# Fitting a minibinder to a flavodoxin-like domain

The target is a flavodoxin-like domain-containing protein from Planococcaceae: MKIGIIVHSQTGHTLLVGERLREKLQSDGHEVRLMRMQNLEKEEAKNPTDVQLDSLPETKGYDALIFGAWVQGFTLCPGFIKYAEQLPDLGQASVSCFLTQQFRYKWMGGNRAMSKMTTSLETKGAVVKSTAIINWSHKKREQQIEELAERFTRQYKA

The starting design is an 89-residue helical minibinder: SELEREIREVLESEFKSEELKEILRDLEDAKAEVKKYAKSGRAEDIREFLKDAVERVRELRERKDDDEEVPDLFREVIRMLMDILELVV

The two are predicted to dock like this:
């Protein structure tokens, strides 16, 4: 399959997860494009209206999409919110979503951020197949990433 | 066996204490995060986080325990939640 992985990643944590997904999907024989967005402004943008993105990755031409973002200030990062607002109709595209969050527990913002993320994509017509949250401070972070990669990639086995 | 039951009770109490310590550590980092966003129109997101935190603390409080450290840990967690709430006035 041709799979697009689109991440908003400012410090590289979300990108690292995207790279692990890319590696596993490529080893399974898929054509994979990993695309990163970052905010251009020097100071941390706290609201979507303050965001200028360095790119707007294209969603057309993929058999499936994976979106990655992060929890900022106990909710979805403003950069991904800004990107999602500008998305075209996704036409029932199959999507999967993951988030990275600093804290050890999903109730510390991750669950609410995921709800906002999936709602934004569904409003654009996407069909959300899988979701995952990586707790970056958790001692089993690497196990969480491995489990995410196995679960997300299993759905694309030819 | 009575010994197996006693061992399980100790392990359960230790897990509750460890979870409270992890929550307290994360709440210290959360306080620093709140300071970044308290005046940026994000107060509602912070209030929702606080509601979830209080709910989790209530769930942990309802579990029975014999660990003498747990009451002090609860007081520290509640103090930290109050400190965070003051930042979002």
């Amino acid at each position: 399959m041709k799979i697009g992985i689109i991440v908003h990643s400012q410090t590289g944590h979300t990108l690292l997860v995207g790279e692990r997904l890319r590696e596993k999907l490529q080893s399974d024989g898929h054509e994979v494009r990993l695309m990163r967005m970052q905010n251009l402004e020097k100071e941390e943008a706290k609201n979507p209206t303050d965001v200028q993105l360095d790119s707007l990755p294209e969603t057309k031409g993929y058999d499936a999409l994976i979106f990655g973002a992060w929890v900022q200030g106990f909710t979805l990062c403003p950069g991904f919110i800004k990107y999602a607002e500008q998305l075209p109709d996704l036409g029932q595209a199959s999507v999967s979503c993951f988030l990275t969050q600093q804290f050890r527990y999903k109730w510390m913002g991750g669950n609410r951020a995921m709800s906002k993320m999936t709602t934004s994509l569904e409003t654009k017509g996407a069909v959300v197949k899988s979701t995952a949250i990586i707790n970056w401070s958790h001692k089993k972070r690497e196990q969480q990433i491995e489990e995410l990669a196995e679960r997300f990639t299993r759905q694309y086995k030819a | 066996s009575e010994l197996e039951r006693e061992i399980r009770e100790v392990l359960e109490s230790e897990f509750k204490s460890e979870e409270l310590k992890e929550i307290l550590r994360d709440l210290e980092d959360a306080k620093a995060e709140v300071k970044k966003y308290a005046k940026s129109g994000r107060a509602e997101d912070i209030r929702e986080f606080l509601k979830d935190a209080v709910e989790r603390v209530r769930e942990l409080r309802e579990r029975k325990d014999d660990d003498e450290e747990v009451p002090d840990l609860f007081r520290e967690v509640i103090r930290m939640l109050m400190d965070i709430l003051e930042l979002v006035v």

The site is mostly loops. One target stretch runs from E44 to N47, another from Q72 to T75, and a third carries F103, R104, Y105, W107 and M108, with R112 on a nearby helix. The binder lays its first two helices across them. All structures and binding effects here are computed rather than measured, and they could be mistaken.

## Helix 2 and the target's T75 and R112

The first mutant combines D45I and E48Q. My read is that it probably brings a large loss in affinity relative to the start. The binder's D45 rests against the target's T75 and forms a salt bridge with K116, while its E48 pairs with the target's R112. Neither replacement is charged, and the mutant has no reliable binding pose. Lost charge pairing could matter, as could the branched isoleucine, but the two swaps can't be separated.

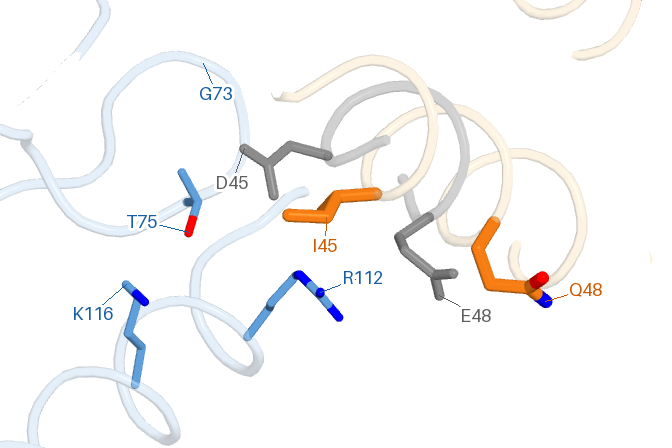
D45I and E48Q near the target's T75, R112 and K116, with old side chains in gray, new ones in orange and target residues in blue. Throughout, dashed lines are the polar contacts of just the one model drawn; the text counts only contacts that most of the models share.

Next come S40L and D45E. One would expect this mutant to bind more weakly than the starting design. Leucine at binder position 40 touches the target's E44, giving up the serine's contact with K46 and backbone hydrogen bond to N47. The longer acid at 45 reaches the target's F74 backbone but loses the K116 salt bridge. Farther off, the binder's D26 loses its hydrogen bond to the target's R104 backbone, so the fit may have shifted.

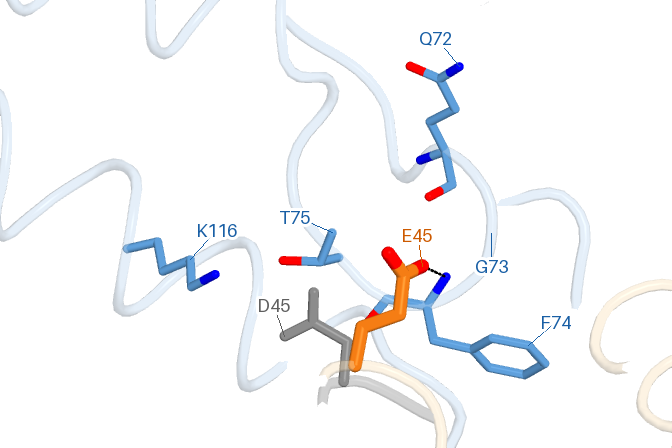
D45E beside the target's F74, T75 and K116.

## Along the target's aromatic residues

The binder bearing A53Y and R56Q is predicted to fall far short of the starting design. Both original residues lie against the target's W107, and the mutant finds no dependable placement. Tyrosine may be too big for the space alanine occupies, or glutamine may cover the tryptophan less well than arginine does.

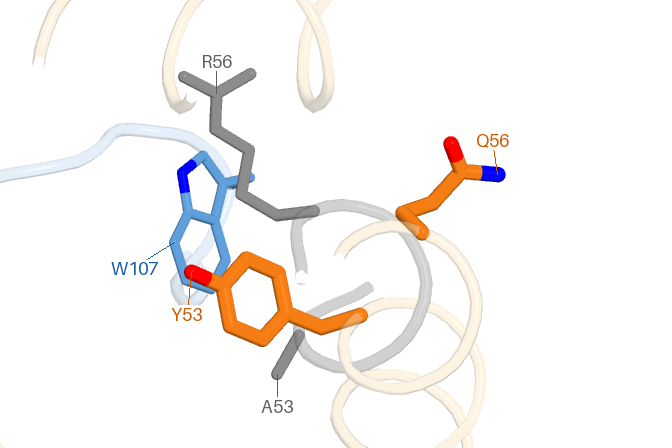
A53Y and R56Q by the target's W107, with the mutant laid onto the earlier design's pose.

If the binder takes on D29I and E48N, its engagement with the target will likely be enhanced. D29 only grazes the target's Q102 and F103, whereas isoleucine settles against F103, a natural partner for a hydrophobic side chain. N48 still touches the target's R112 without the salt bridge, so that charge pair appears dispensable. The isoleucine is the more plausible source of the gain, though it isn't tested alone. Both swaps carry forward in the best design so far.

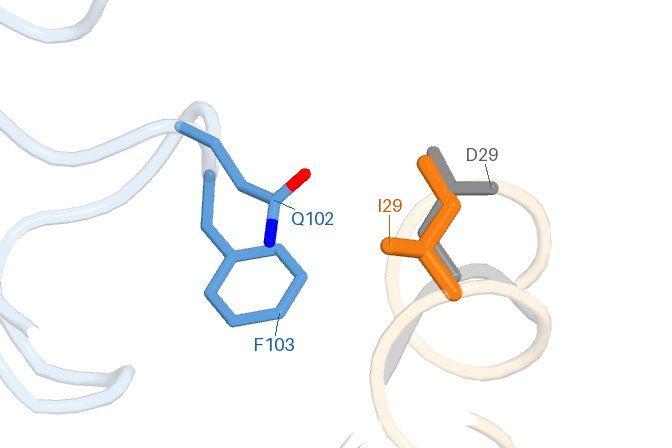
D29I next to the target's Q102 and F103.

In the calculations, A30F with K36Q is predicted to weaken binding sharply. The binder's A30 nestles against the target's F74 and F103, and its K36 forms a salt bridge with the target's E44. The mutant yields no trustworthy complex. A new ring may crowd the target's phenylalanines, and the loss of the lysine's charge could also contribute.

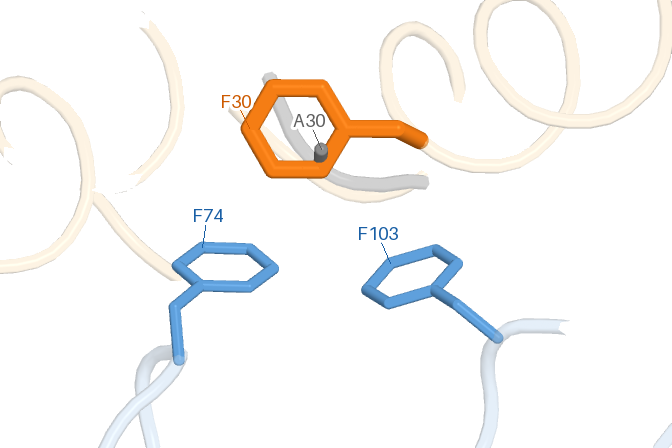
A30F by the target's F74 and F103.

Bearing Y37W and F49M, the binder is expected to bind much less strongly than the best design so far. Y37 hydrogen-bonds to the target's E44 and Q72. Tryptophan keeps touching those residues but makes neither bond. Methionine at 49 meets the same target residues as phenylalanine, F74 and M108, though without a ring to set against F74. Either the tyrosine's hydroxyl or that aromatic fit could be what is missed.

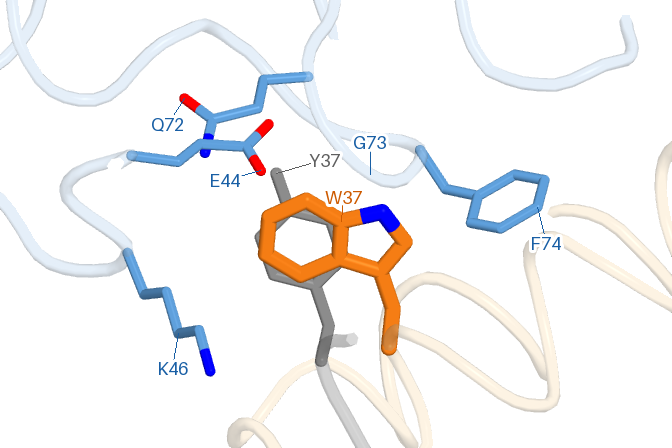
Y37W among the target's E44, K46, Q72, G73 and F74.

My read on E19V with D26G is a probable steep drop in affinity. The binder's E19 leans on the target's Y105. Its D26 does more, touching the target's F103, R104 and M108 and holding R104 through both a salt bridge and a backbone hydrogen bond. Glycine removes that side chain and tends to destabilize helices, which makes it a reasonable suspect, though not a proven one. No convincing pose emerges.

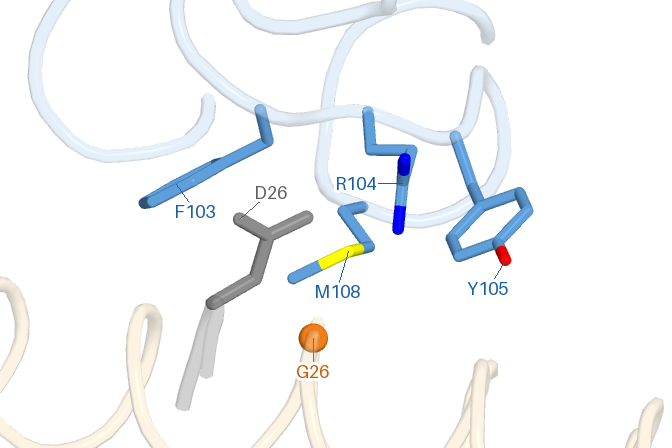
D26G opposite the target's F103, R104, Y105 and M108.

## The turn between the helices and the target's E44 loop

One would expect the R42L and A53F mutant to bind far more weakly than the best design so far. The binder's R42 hydrogen-bonds to the target backbone at K46 and Q72, something a leucine side chain cannot do. Phenylalanine at 53 again puts a large ring beside the target's W107. Either change might explain why the mutant has no well-defined position on the target.

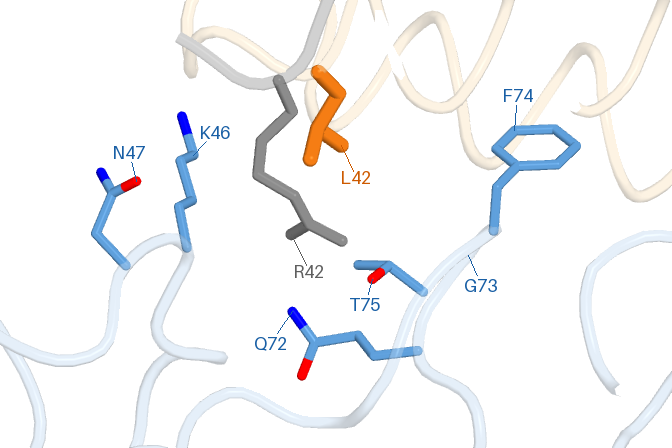
R42L near the target's K46, N47, Q72, G73, F74 and T75.

The binder bearing E33A and A38V is predicted to outperform the best design so far. E33 sits close to the target's E44, one negative charge near another. Alanine removes that pairing and keeps the contact with the target's F74. Position 38 makes no consistent target contact as either alanine or valine. Relief of repulsion is a plausible explanation, although valine could help indirectly, and the gain comes despite the binder's Y37 losing its hydrogen bond to the target's Q72. Both swaps are kept.

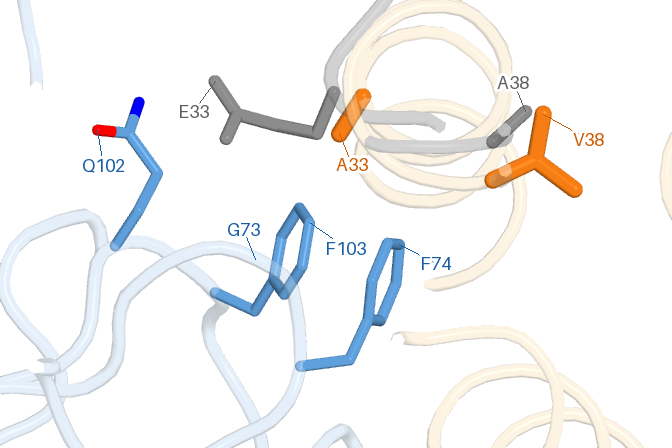
E33A and A38V, shown with the target's G73, F74, Q102 and F103.

If the binder takes on S40F alone, its hold on the target will likely improve. By this stage the serine touches only the target's K46, while phenylalanine spreads across E44, A45 and K46. The binder's R42 also gains a hydrogen bond to the target's A45 backbone. A broad ring seems to suit this loop, perhaps by covering the nonpolar parts of its side chains. The earlier leucine reached only E44, though in a different design and alongside another swap. S40F joins the best design so far.

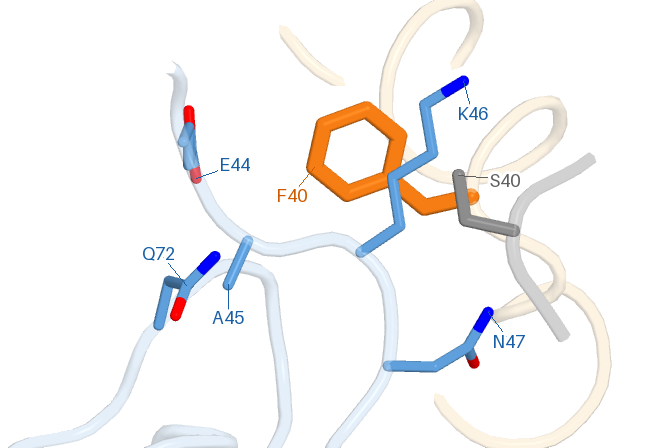
S40F against the target's E44, A45, K46, N47 and Q72.

## Around the target's Y105 and W107

In the modelling, E22A with A53L is predicted to weaken binding greatly. The binder's E22 lies along the target's R104 and Y105 and hydrogen-bonds to the tyrosine, a bond alanine cannot supply. Leucine adds bulk at 53, facing the target's W107. The mutant doesn't settle into a credible pose, and either swap could be responsible.

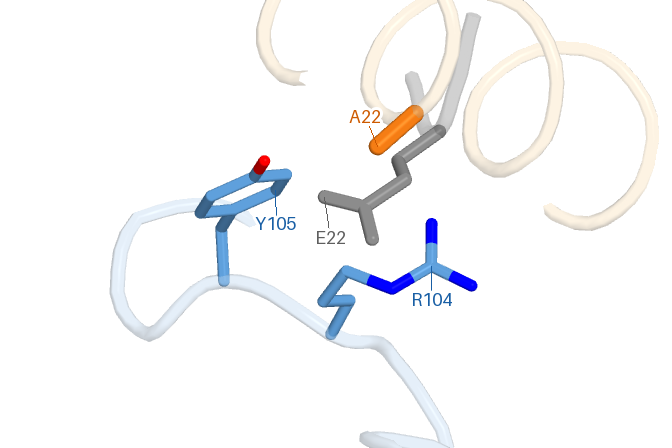
E22A beside the target's R104 and Y105.

Bearing A53G and V88L, the binder is expected to bind much less strongly. Without alanine's methyl group, position 53 hardly reaches the target's W107. Position 88, on the third helix, has no lasting target contact before or after. The binder's R42 also loses hydrogen bonds to the target backbone at A45 and G73. Every larger or smaller residue tried at 53 comes with a big predicted loss, suggesting that alanine is a close fit, but each also comes with a second swap.

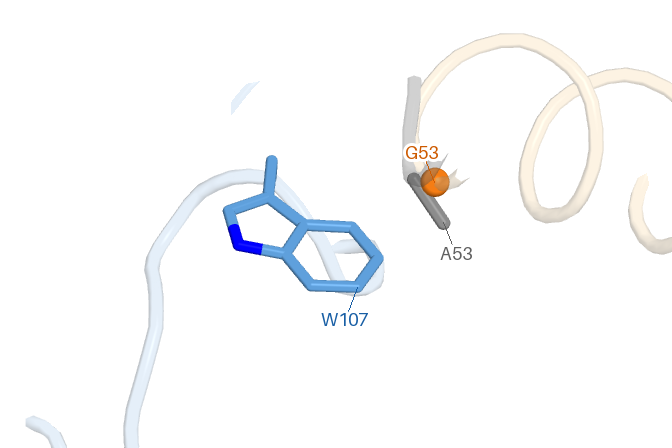
A53G facing the target's W107.

## Helix 2 and the target's F74 loop

For R42E with F49E, my read is probably a major loss in affinity. In the best design so far, R42 hydrogen-bonds to the target backbone at A45, K46, Q72 and G73, and F49 sits among the target's F74, F103 and M108. Glutamate cannot donate hydrogen bonds to backbone carbonyls, and at 49 it brings charge into a hydrophobic cluster. Both changes look unfavorable, and no reliable complex is predicted.

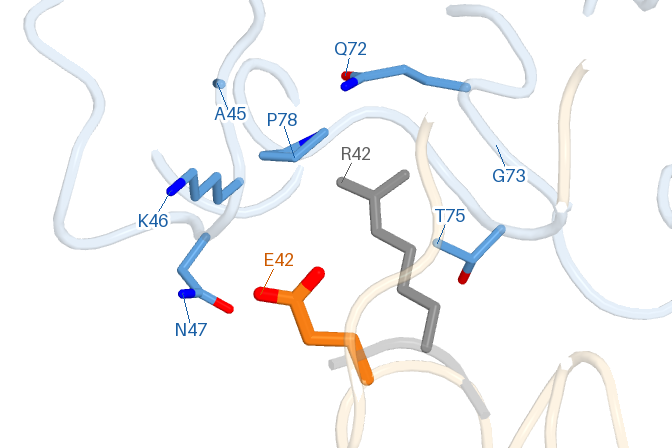
R42E near the target's A45, K46, Q72 and G73, with the mutant laid onto the earlier design's pose.

One would expect D45E on its own to bind the target more weakly than the best design so far. Both acids touch the target's F74 and T75, so the direct contacts don't explain the difference. Nearby, though, the binder's R42 loses its bonds to the target's A45 and G73, and its F49 loses touch with the target's F103. The extra length may nudge these neighbors out of place, which would also fit the earlier result for S40L with D45E.

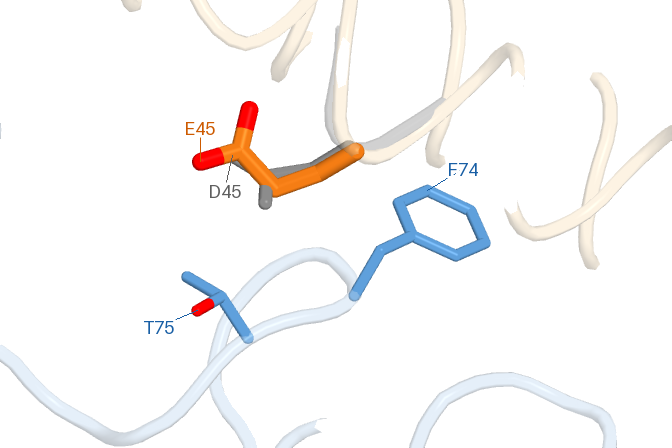
D45E alongside the target's F74 and T75.

## Helix 1 and the target's Y105

The binder bearing E18S and E19D is predicted to do far worse than the best design so far. E18 just brushes the target's K139, and E19 rests on its Y105. Neither shorter replacement holds a target contact, and the binder's E22 and I23 also stop nestling against Y105. Glutamate's reach may help seat this end of the helix, and serine and aspartate are also poorer helix formers.

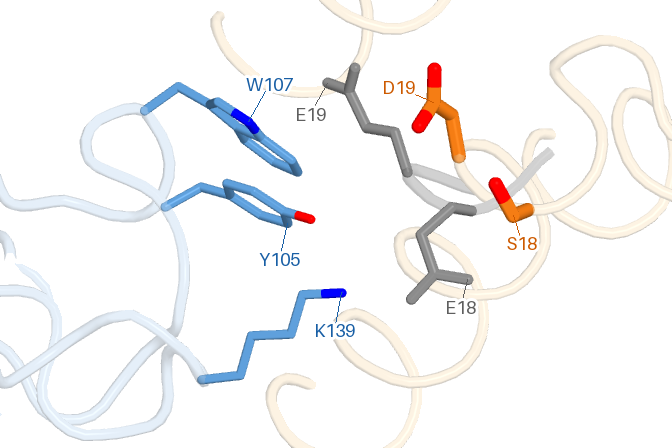
E18S and E19D near the target's Y105, W107 and K139.

## What this target wants

The best design overall carries D29I, E33A, A38V, S40F and E48N. It is predicted to bind far better than the start, with a confidently modelled interface.

Its sequence is: SELEREIREVLESEFKSEELKEILRDLEIAKAAVKKYVKFGRAEDIRNFLKDAVERVRELRERKDDDEEVPDLFREVIRMLMDILELVV

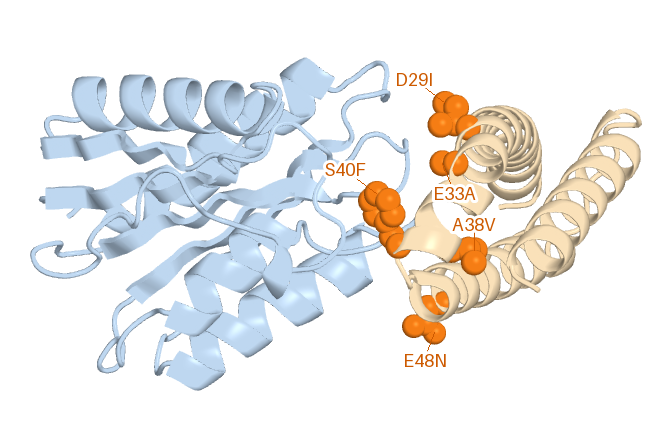
The final complex, with the target in pale blue, the binder in pale orange and side chains that differ from the start as orange spheres.

The predictions favor a hydrophobic center over the target's F74, F103 and M108, built from the binder's I29, a small A30, I46 and an aromatic F49. Against the target's W107, they favor alanine at binder position 53, with I23 and R56 alongside.

At one end, the favored binder keeps long glutamates at 19 and 22 against the target's Y105, and aspartate at 26 paired with the target's R104. At the other, it covers the target's E44 to K46 loop with phenylalanine at 40, meets E44 with K36 and Y37, and uses arginine at 42 to hydrogen-bond to the target's loop backbones. Aspartate is preferred to glutamate at binder position 45. Position 48 can be neutral, with the binder's D52 pairing with the target's R112 in the final model.

The predictions argue against an acid at binder position 33 near the target's E44, extra bulk at 30 or 53, glycine at 26 or 53, charge at 49, and giving up the arginine at 42. Only S40F and D45E are tested singly, so the other preferences rest on paired swaps and modelled contacts.